# Editing a minibinder against a YokE-like PH domain protein

The target is a YokE-like PH domain-containing protein from an Oscillospiraceae bacterium.

Target sequence: MMTFKKYCEENNLDQNKALEIVVSSDEGVLATRGAFTGYFAEITDTSMICTNDKLGIRKELPFADFNAAEFAISNGYLWIKCVVNGKFFAFNTTRKAWGAPAGKLLIQKISEKITIENMKDHEHYMGKWFFIYMWK

Starting binder: GLTLEKAIERYGEELGKAIAEVLKDEDYDNFMISFPYEDEEDGENKIANFFFTREQLEELYKEIYRRFLA

The predicted pose of the binder on its target:
């Protein structure tokens, strides 16, 4: 993917309303390759718009379609795990990005539609090589 | 990175037993399986996360059972 700065310039995007995300999911809202796939996300008044130019993907996710959301912590990253229009959508960004205007705006926009639950209180199974987290 | 298929190949028997155990609890409909691994390209420790509904996890269990536990 091109750099975030170049992406914003080419699309006339306010960097306070756009961020880089990493998506983890199989057949959820956005395509992934392996465990993680990077997307650029633009935050509009009504939607989160995710773009990956190498995959040829641009997908608009209206905030009105978000049904559930939870915070989760994995490998030092803060994730939001969502259901959007009946499909799972899990993504993260860096701690710096979550604390920046775009990250705060994204959390605010999702929170206007639904409560974001706290994943750290969920039960989990601890195996030798993996964990399984579970929640309602 | 670590794909779900590679994780299944590496950990299938233990993974299948763990999935069977968590599916016993009917209170939960949502699951995330988190695999720590060392990335071969840069040597860094990373985590691969895969999300499942109960239905998706049940389908995964059937495949793992057939391959590793039958």
């Amino acid at each position: 993917m091109m750099t975030f700065k170049k992406y914003c310039e080419e699309n006339n995007l306010d960097q306070n309303k756009a961020l880089e995300i990493v998506v983890s999911s199989d057949e959820g809202v956005l395509a992934t390759r392996g465990a993680f796939t990077g997307y650029f996300a633009e935050i509009t008044d009504t939607s989160m718009i995710c773009t990956n130019d190498k995959l040829g993907i641009r997908k608009e996710l209206p905030f009105a379609d978000f049904n559930a959301a939870e915070f989760a912590i994995s490998n030092g990253y803060l994730w939001i795990k969502c259901v959007v229009n009946g499909k799972f959508f899990a993504f993260n960004t860096t701690r710096k990005a979550w604390g920046a205007p775009a990250g705060k705006l994204l959390i605010q926009k999702i929170s206007e539609k639904i409560t974001i639950e706290n994943m750290k209180d969920h039960e989990h199974y601890m195996g030798k090589w993996f964990f399984i987290y579970m929640w309602k | 990175g670590l794909t779900l298929e590679k994780a299944i190949e590496r950990y299938g028997e233990e993974l299948g037993k763990a999935i069977a155990e968590v599916l016993k609890d009917e209170d939960y409909d949502n699951f995330m399986i988190s695999f720590p691994y060392e990335d071969e390209e840069d040597g860094e420790n990373k985590i691969a996360n895969f999300f499942f509904t109960r239905e998706q996890l049940e389908e995964l269990y059937k495949e793992i059972y057939r391959r590793f536990l039958a």

Every structure and binding outcome here comes from computation, and nothing was measured.

## Round 1: L15->Q

The binder's L15, in its first helix, rests against target F130. What happens with glutamine there?

Result: Predicted binding is much weaker, and no reliable placement of the binder emerges. A polar amide is probably a poor substitute for leucine against an aromatic ring.

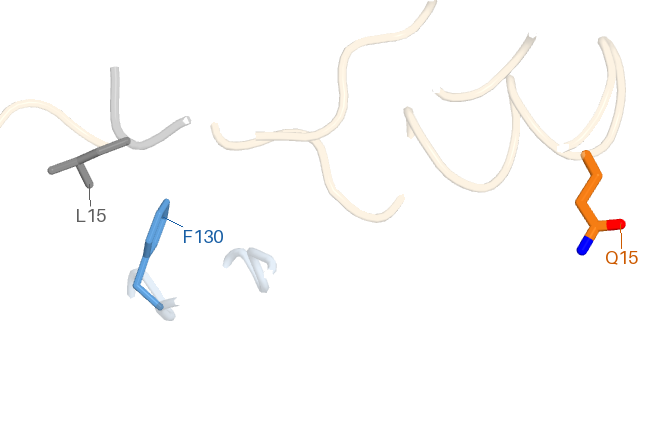
L15->Q near target F130, with the old side chain gray, the new one orange and target residues blue. Dashes in these pictures mark polar contacts in a single prediction; the text follows the consensus of the predictions, so the two can differ.

## Round 2: N30->L

In the binder's first strand, N30 lies against target W135 and hydrogen-bonds to the backbones of W135 and K136. How does leucine compare?

Result: Predicted binding holds steady. L30 keeps the W135 contacts but loses the K136 bond. Elsewhere, binder D27 and Y28 reach target K136, Y28 bonds to target E123, and binder F51 leaves W135. These changes may cancel out.

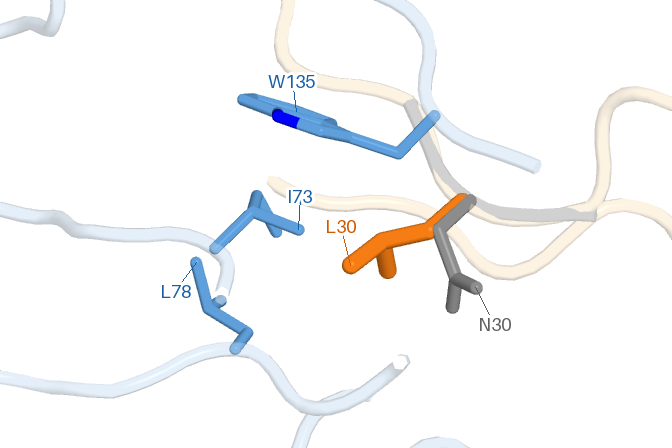
N30->L with target I73, L78 and W135.

## Round 3: F51->W

F51, in the binder's second strand, touches target W135. What does a larger ring do?

Result: The edit is expected to make little difference. W51 reaches target L78, R95, W98 and G99 as well as W135, so a wider footprint need not bring a gain.

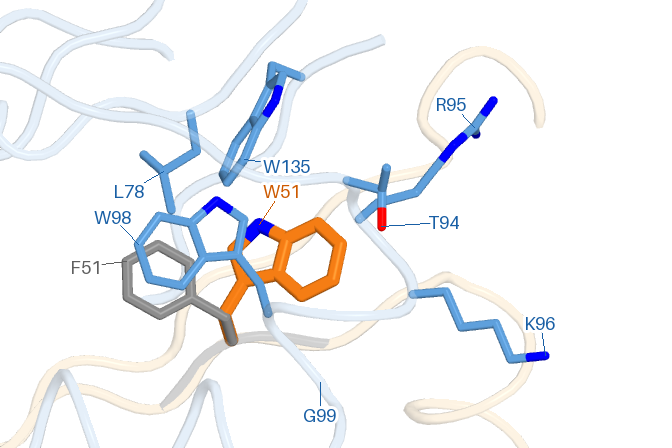
F51->W among target residues including L78, R95, W98 and W135.

## Round 4: F51->R

What if binder F51, next to target W135, becomes a positively charged arginine?

Result: Predicted binding is about the same. R51 only grazes W135, and the binder shifts, adding a hydrogen bond from its S34 to target E70 and a contact from its I47 to target A68. The ring appears dispensable.

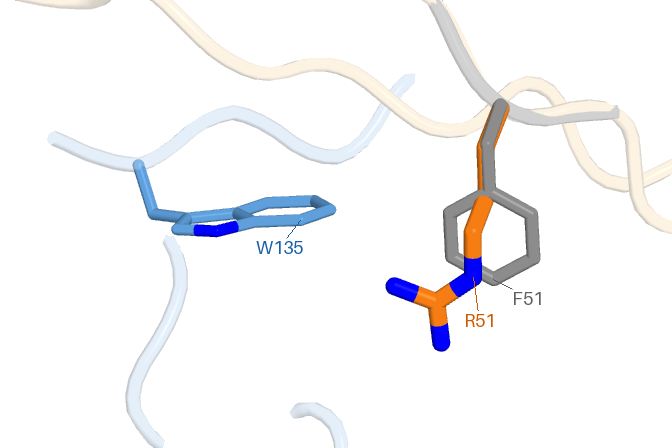
F51->R beside target W135.

## Round 5: I33->R

I33, in the binder's first strand, sits against target F130 and I132. How does arginine fare here?

Result: This edit is expected to hurt badly, and the complex can no longer be modelled with confidence. A long, charged side chain likely fits poorly between nonpolar neighbours.

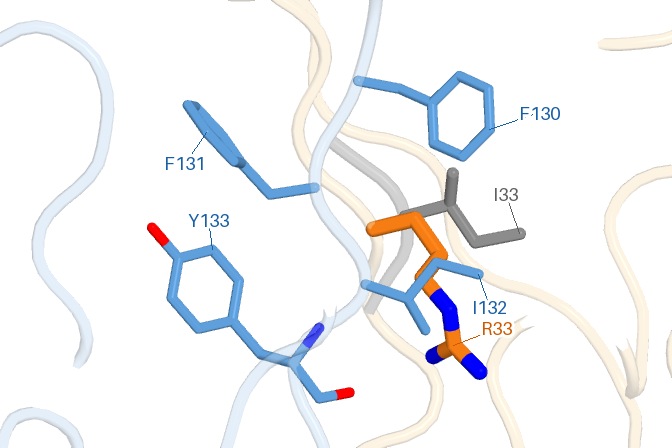
I33->R with target F130, F131, I132 and Y133.

## Round 6: F51->N

What follows if small, polar asparagine replaces binder F51 beside target W135?

Result: Predicted binding hardly moves, although the binder repositions and N51 makes scant contact with W135. With three very different replacements tolerated, this side chain seems to contribute little.

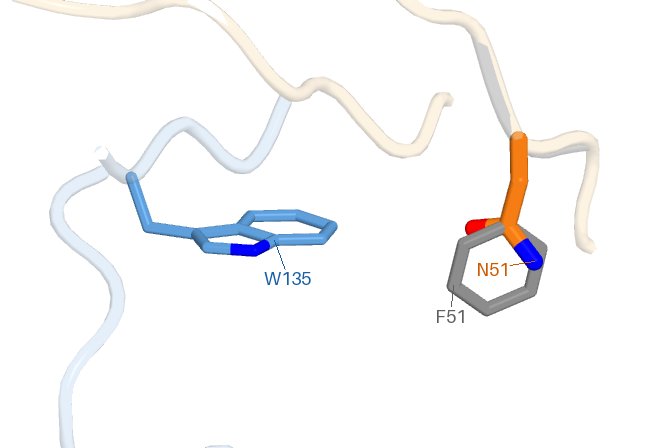
F51->N beside target W135.

## Round 7: F31->L

The binder's F31, in the first strand, covers target I132 and M134. How does a smaller nonpolar residue compare?

Result: Predicted binding is weaker. L31 touches M134 but not I132, and the binder shifts. Leucine may fill this space less well than a broad ring.

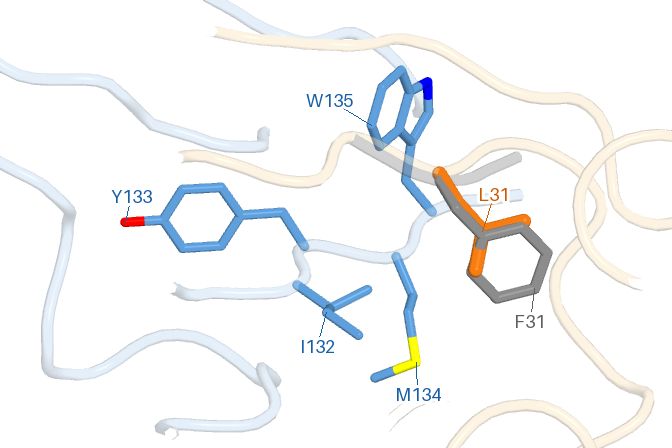
F31->L with target I132, Y133, M134 and W135.

## Round 8: F31->E

What does glutamate do in place of binder F31, over target I132 and M134?

Result: Predicted binding is far weaker, with no dependable arrangement of the two chains. Burying a carboxylate against nonpolar side chains is probably costly.

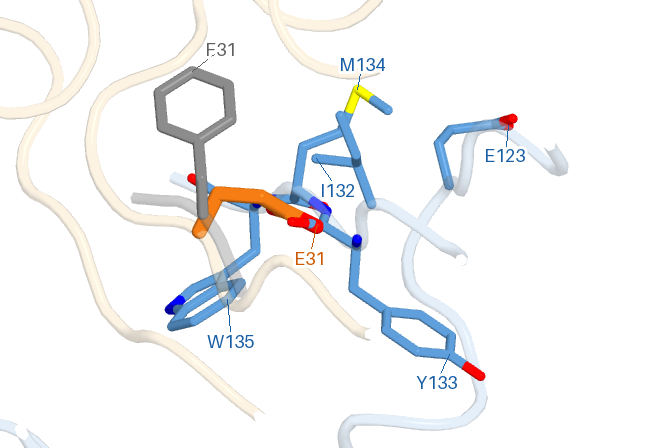
F31->E with target E123, I132, Y133, M134 and W135.

## Round 9: D25->K

D25, in a binder loop, has no consistent contact with the target. What does reversing its charge do?

Result: The edit is expected to help greatly, and this variant becomes the best design so far. K25 forms a salt bridge with target E123 and lies against target M134, while binder Y28 gains a hydrogen bond to E123. Lysine likely suits the site by offering both an opposite charge and a nonpolar stem.

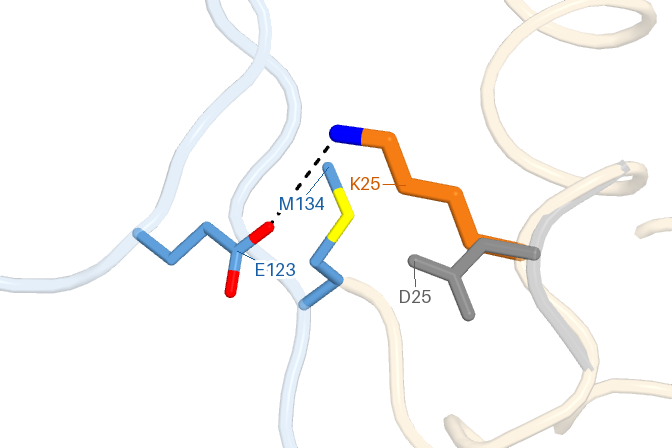
D25->K with target E123 and M134.

## Round 10: K46->H

The best design so far now carries K25. Its K46, in the second strand, only brushes target E112 and T115. What is the effect of histidine?

Result: Predicted binding weakens. H46 makes similarly faint contact, with target S111 and E112. These contacts explain little, though losing a positive charge near E112 may matter.

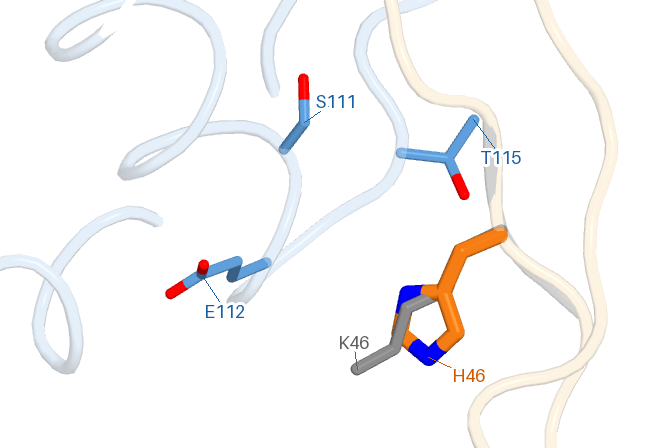
K46->H with target S111, E112 and T115.

## Round 11: M32->Q

In the binder's first strand, M32 nestles against target F71, Y133 and W135 and pairs with the Y133 backbone. How does glutamine, similar in length but polar, compare?

Result: The swap is expected to hurt. Q32 keeps the Y133 and W135 contacts, including the backbone bond, but loses F71, and binder F51 parts from target R95. This aromatic cluster probably prefers a nonpolar partner.

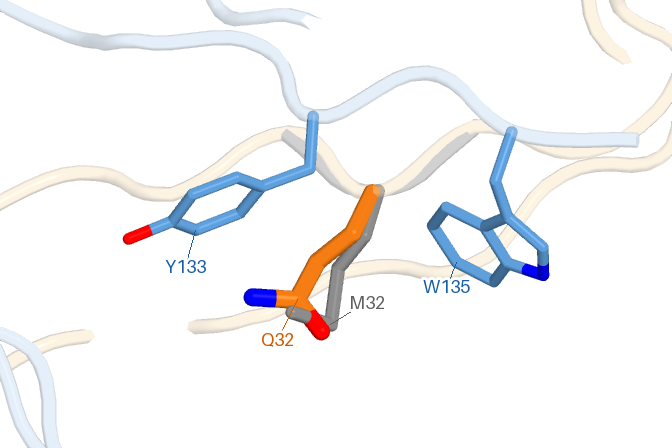
M32->Q with target Y133 and W135.

## Round 12: P36->Y

P36, further along the same binder strand, touches target F131. What does tyrosine change?

Result: Predicted binding is weaker, even though Y36 keeps the F131 contact, hydrogen-bonds to target N118 and pairs with the backbone of target W129. The contacts do not account for this; proline's rigidity may support the strand's shape.

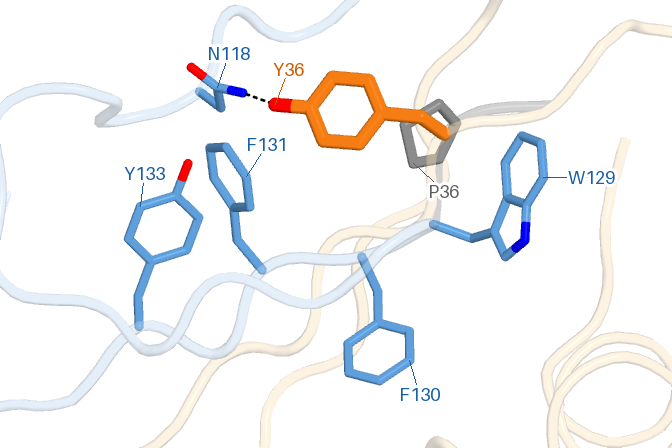
P36->Y with target N118, W129, F130, F131 and Y133.

## Round 13: Y28->W

The binder's loop residue Y28 hydrogen-bonds to target E123 and rests against E123, M134, W135 and K136. How does tryptophan fare?

Result: It is expected to hurt. W28 touches the same four residues but lacks the hydrogen bond, suggesting that tyrosine's hydroxyl is useful here.

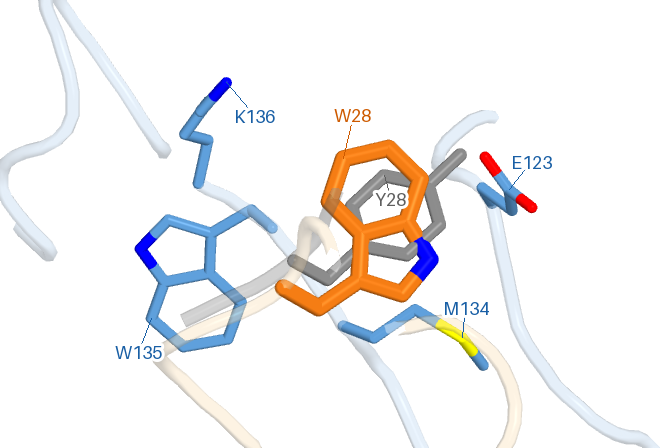
Y28->W with target E123, M134, W135 and K136.

## Round 14: F31->K

What happens when lysine replaces binder F31 against target I132 and M134?

Result: Predicted binding is much weaker. K31 touches only M134, and binder M32 loses its packing against target Y133. With either charge faring poorly and leucine costing less, this position seems to need nonpolar bulk.

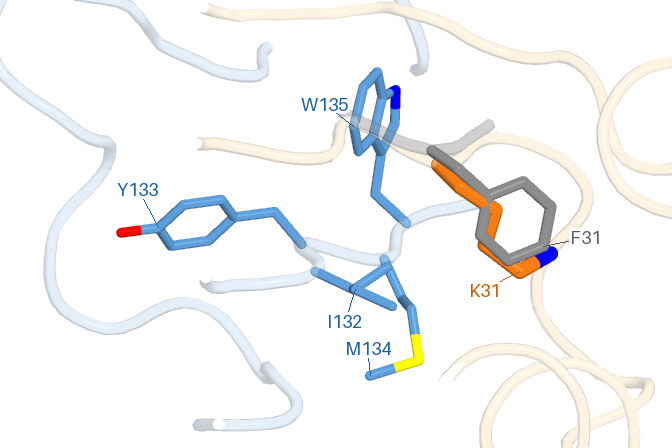
F31->K with target I132, Y133, M134 and W135.

## Round 15: D29->K

D29, in the binder's first strand, forms a backbone hydrogen bond with target W135. What does lysine do here?

Result: Predicted binding is stronger, so K29 joins K25 in the best design so far. It keeps the backbone bond and gains contact with target R95. Both side chains are positive, so charge pairing cannot explain the gain, but contact through lysine's hydrocarbon stem might contribute.

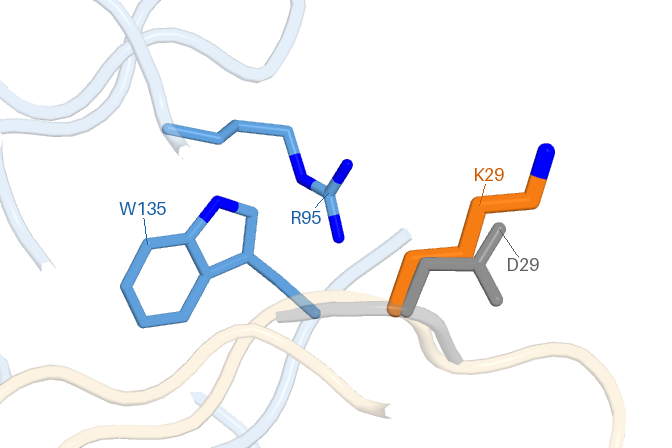
D29->K with target R95 and W135.

## Round 16: M32->L

Binder M32 contacts target F71, Y133 and W135, with a backbone bond to Y133. How does leucine compare?

Result: This edit is expected to help and is carried forward. L32 has the same partners, so the contacts alone do not reveal why. Leucine stays nonpolar, unlike glutamine, and is less flexible than methionine, which may make it cheaper to hold in place.

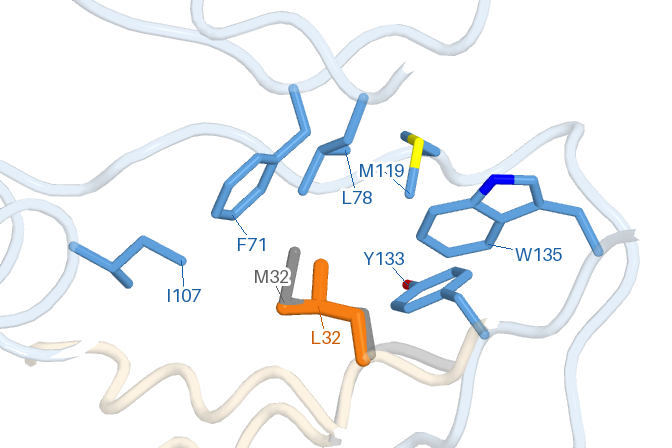
M32->L with target F71, L78, I107, M119, Y133 and W135.

## The overall best design

The best design combines D25->K, D29->K and M32->L. Its interface is modelled with confidence, and its predicted binding is far stronger than that of the starting binder.

Final binder: GLTLEKAIERYGEELGKAIAEVLKKEDYKNFLISFPYEDEEDGENKIANFFFTREQLEELYKEIYRRFLA

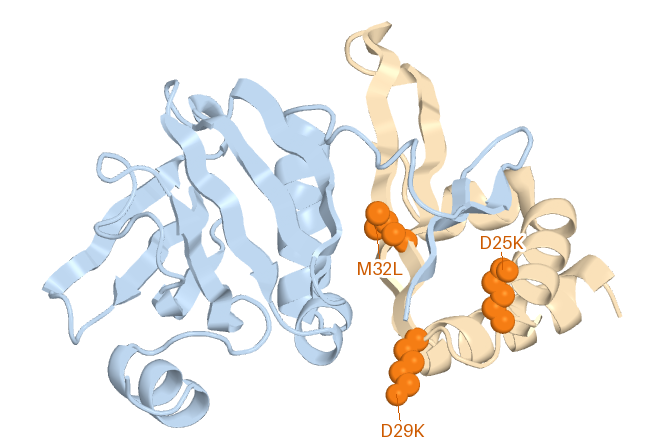
The final complex, with the target pale blue, the binder pale orange and side chains changed from the start as orange spheres.

## What this target wants from a binder

The predictions favor a binder strand that pairs with the target backbone at F131, Y133 and W135, alongside a helix covering target Y125, W129 and F130. Nonpolar binder side chains carry this interface: leucine at 15 against target F130, phenylalanine at 31 by M134, isoleucine at 33 by I132, and leucine at 32 among F71, Y133 and W135.

Around that core, they favor lysine at binder position 25 and tyrosine at 28, both engaging target E123, plus lysine at 29 and retention of K46 and P36. Binder position 51 tolerates varied chemistry in the starting design, and position 30 accepts leucine.

The predictions argue against charges at binder positions 31 and 33, a smaller side chain at 31, and polar glutamine at 15 or 32. They also caution against judging an edit by added contacts alone, since those of binder W51 and Y36 bring no predicted benefit.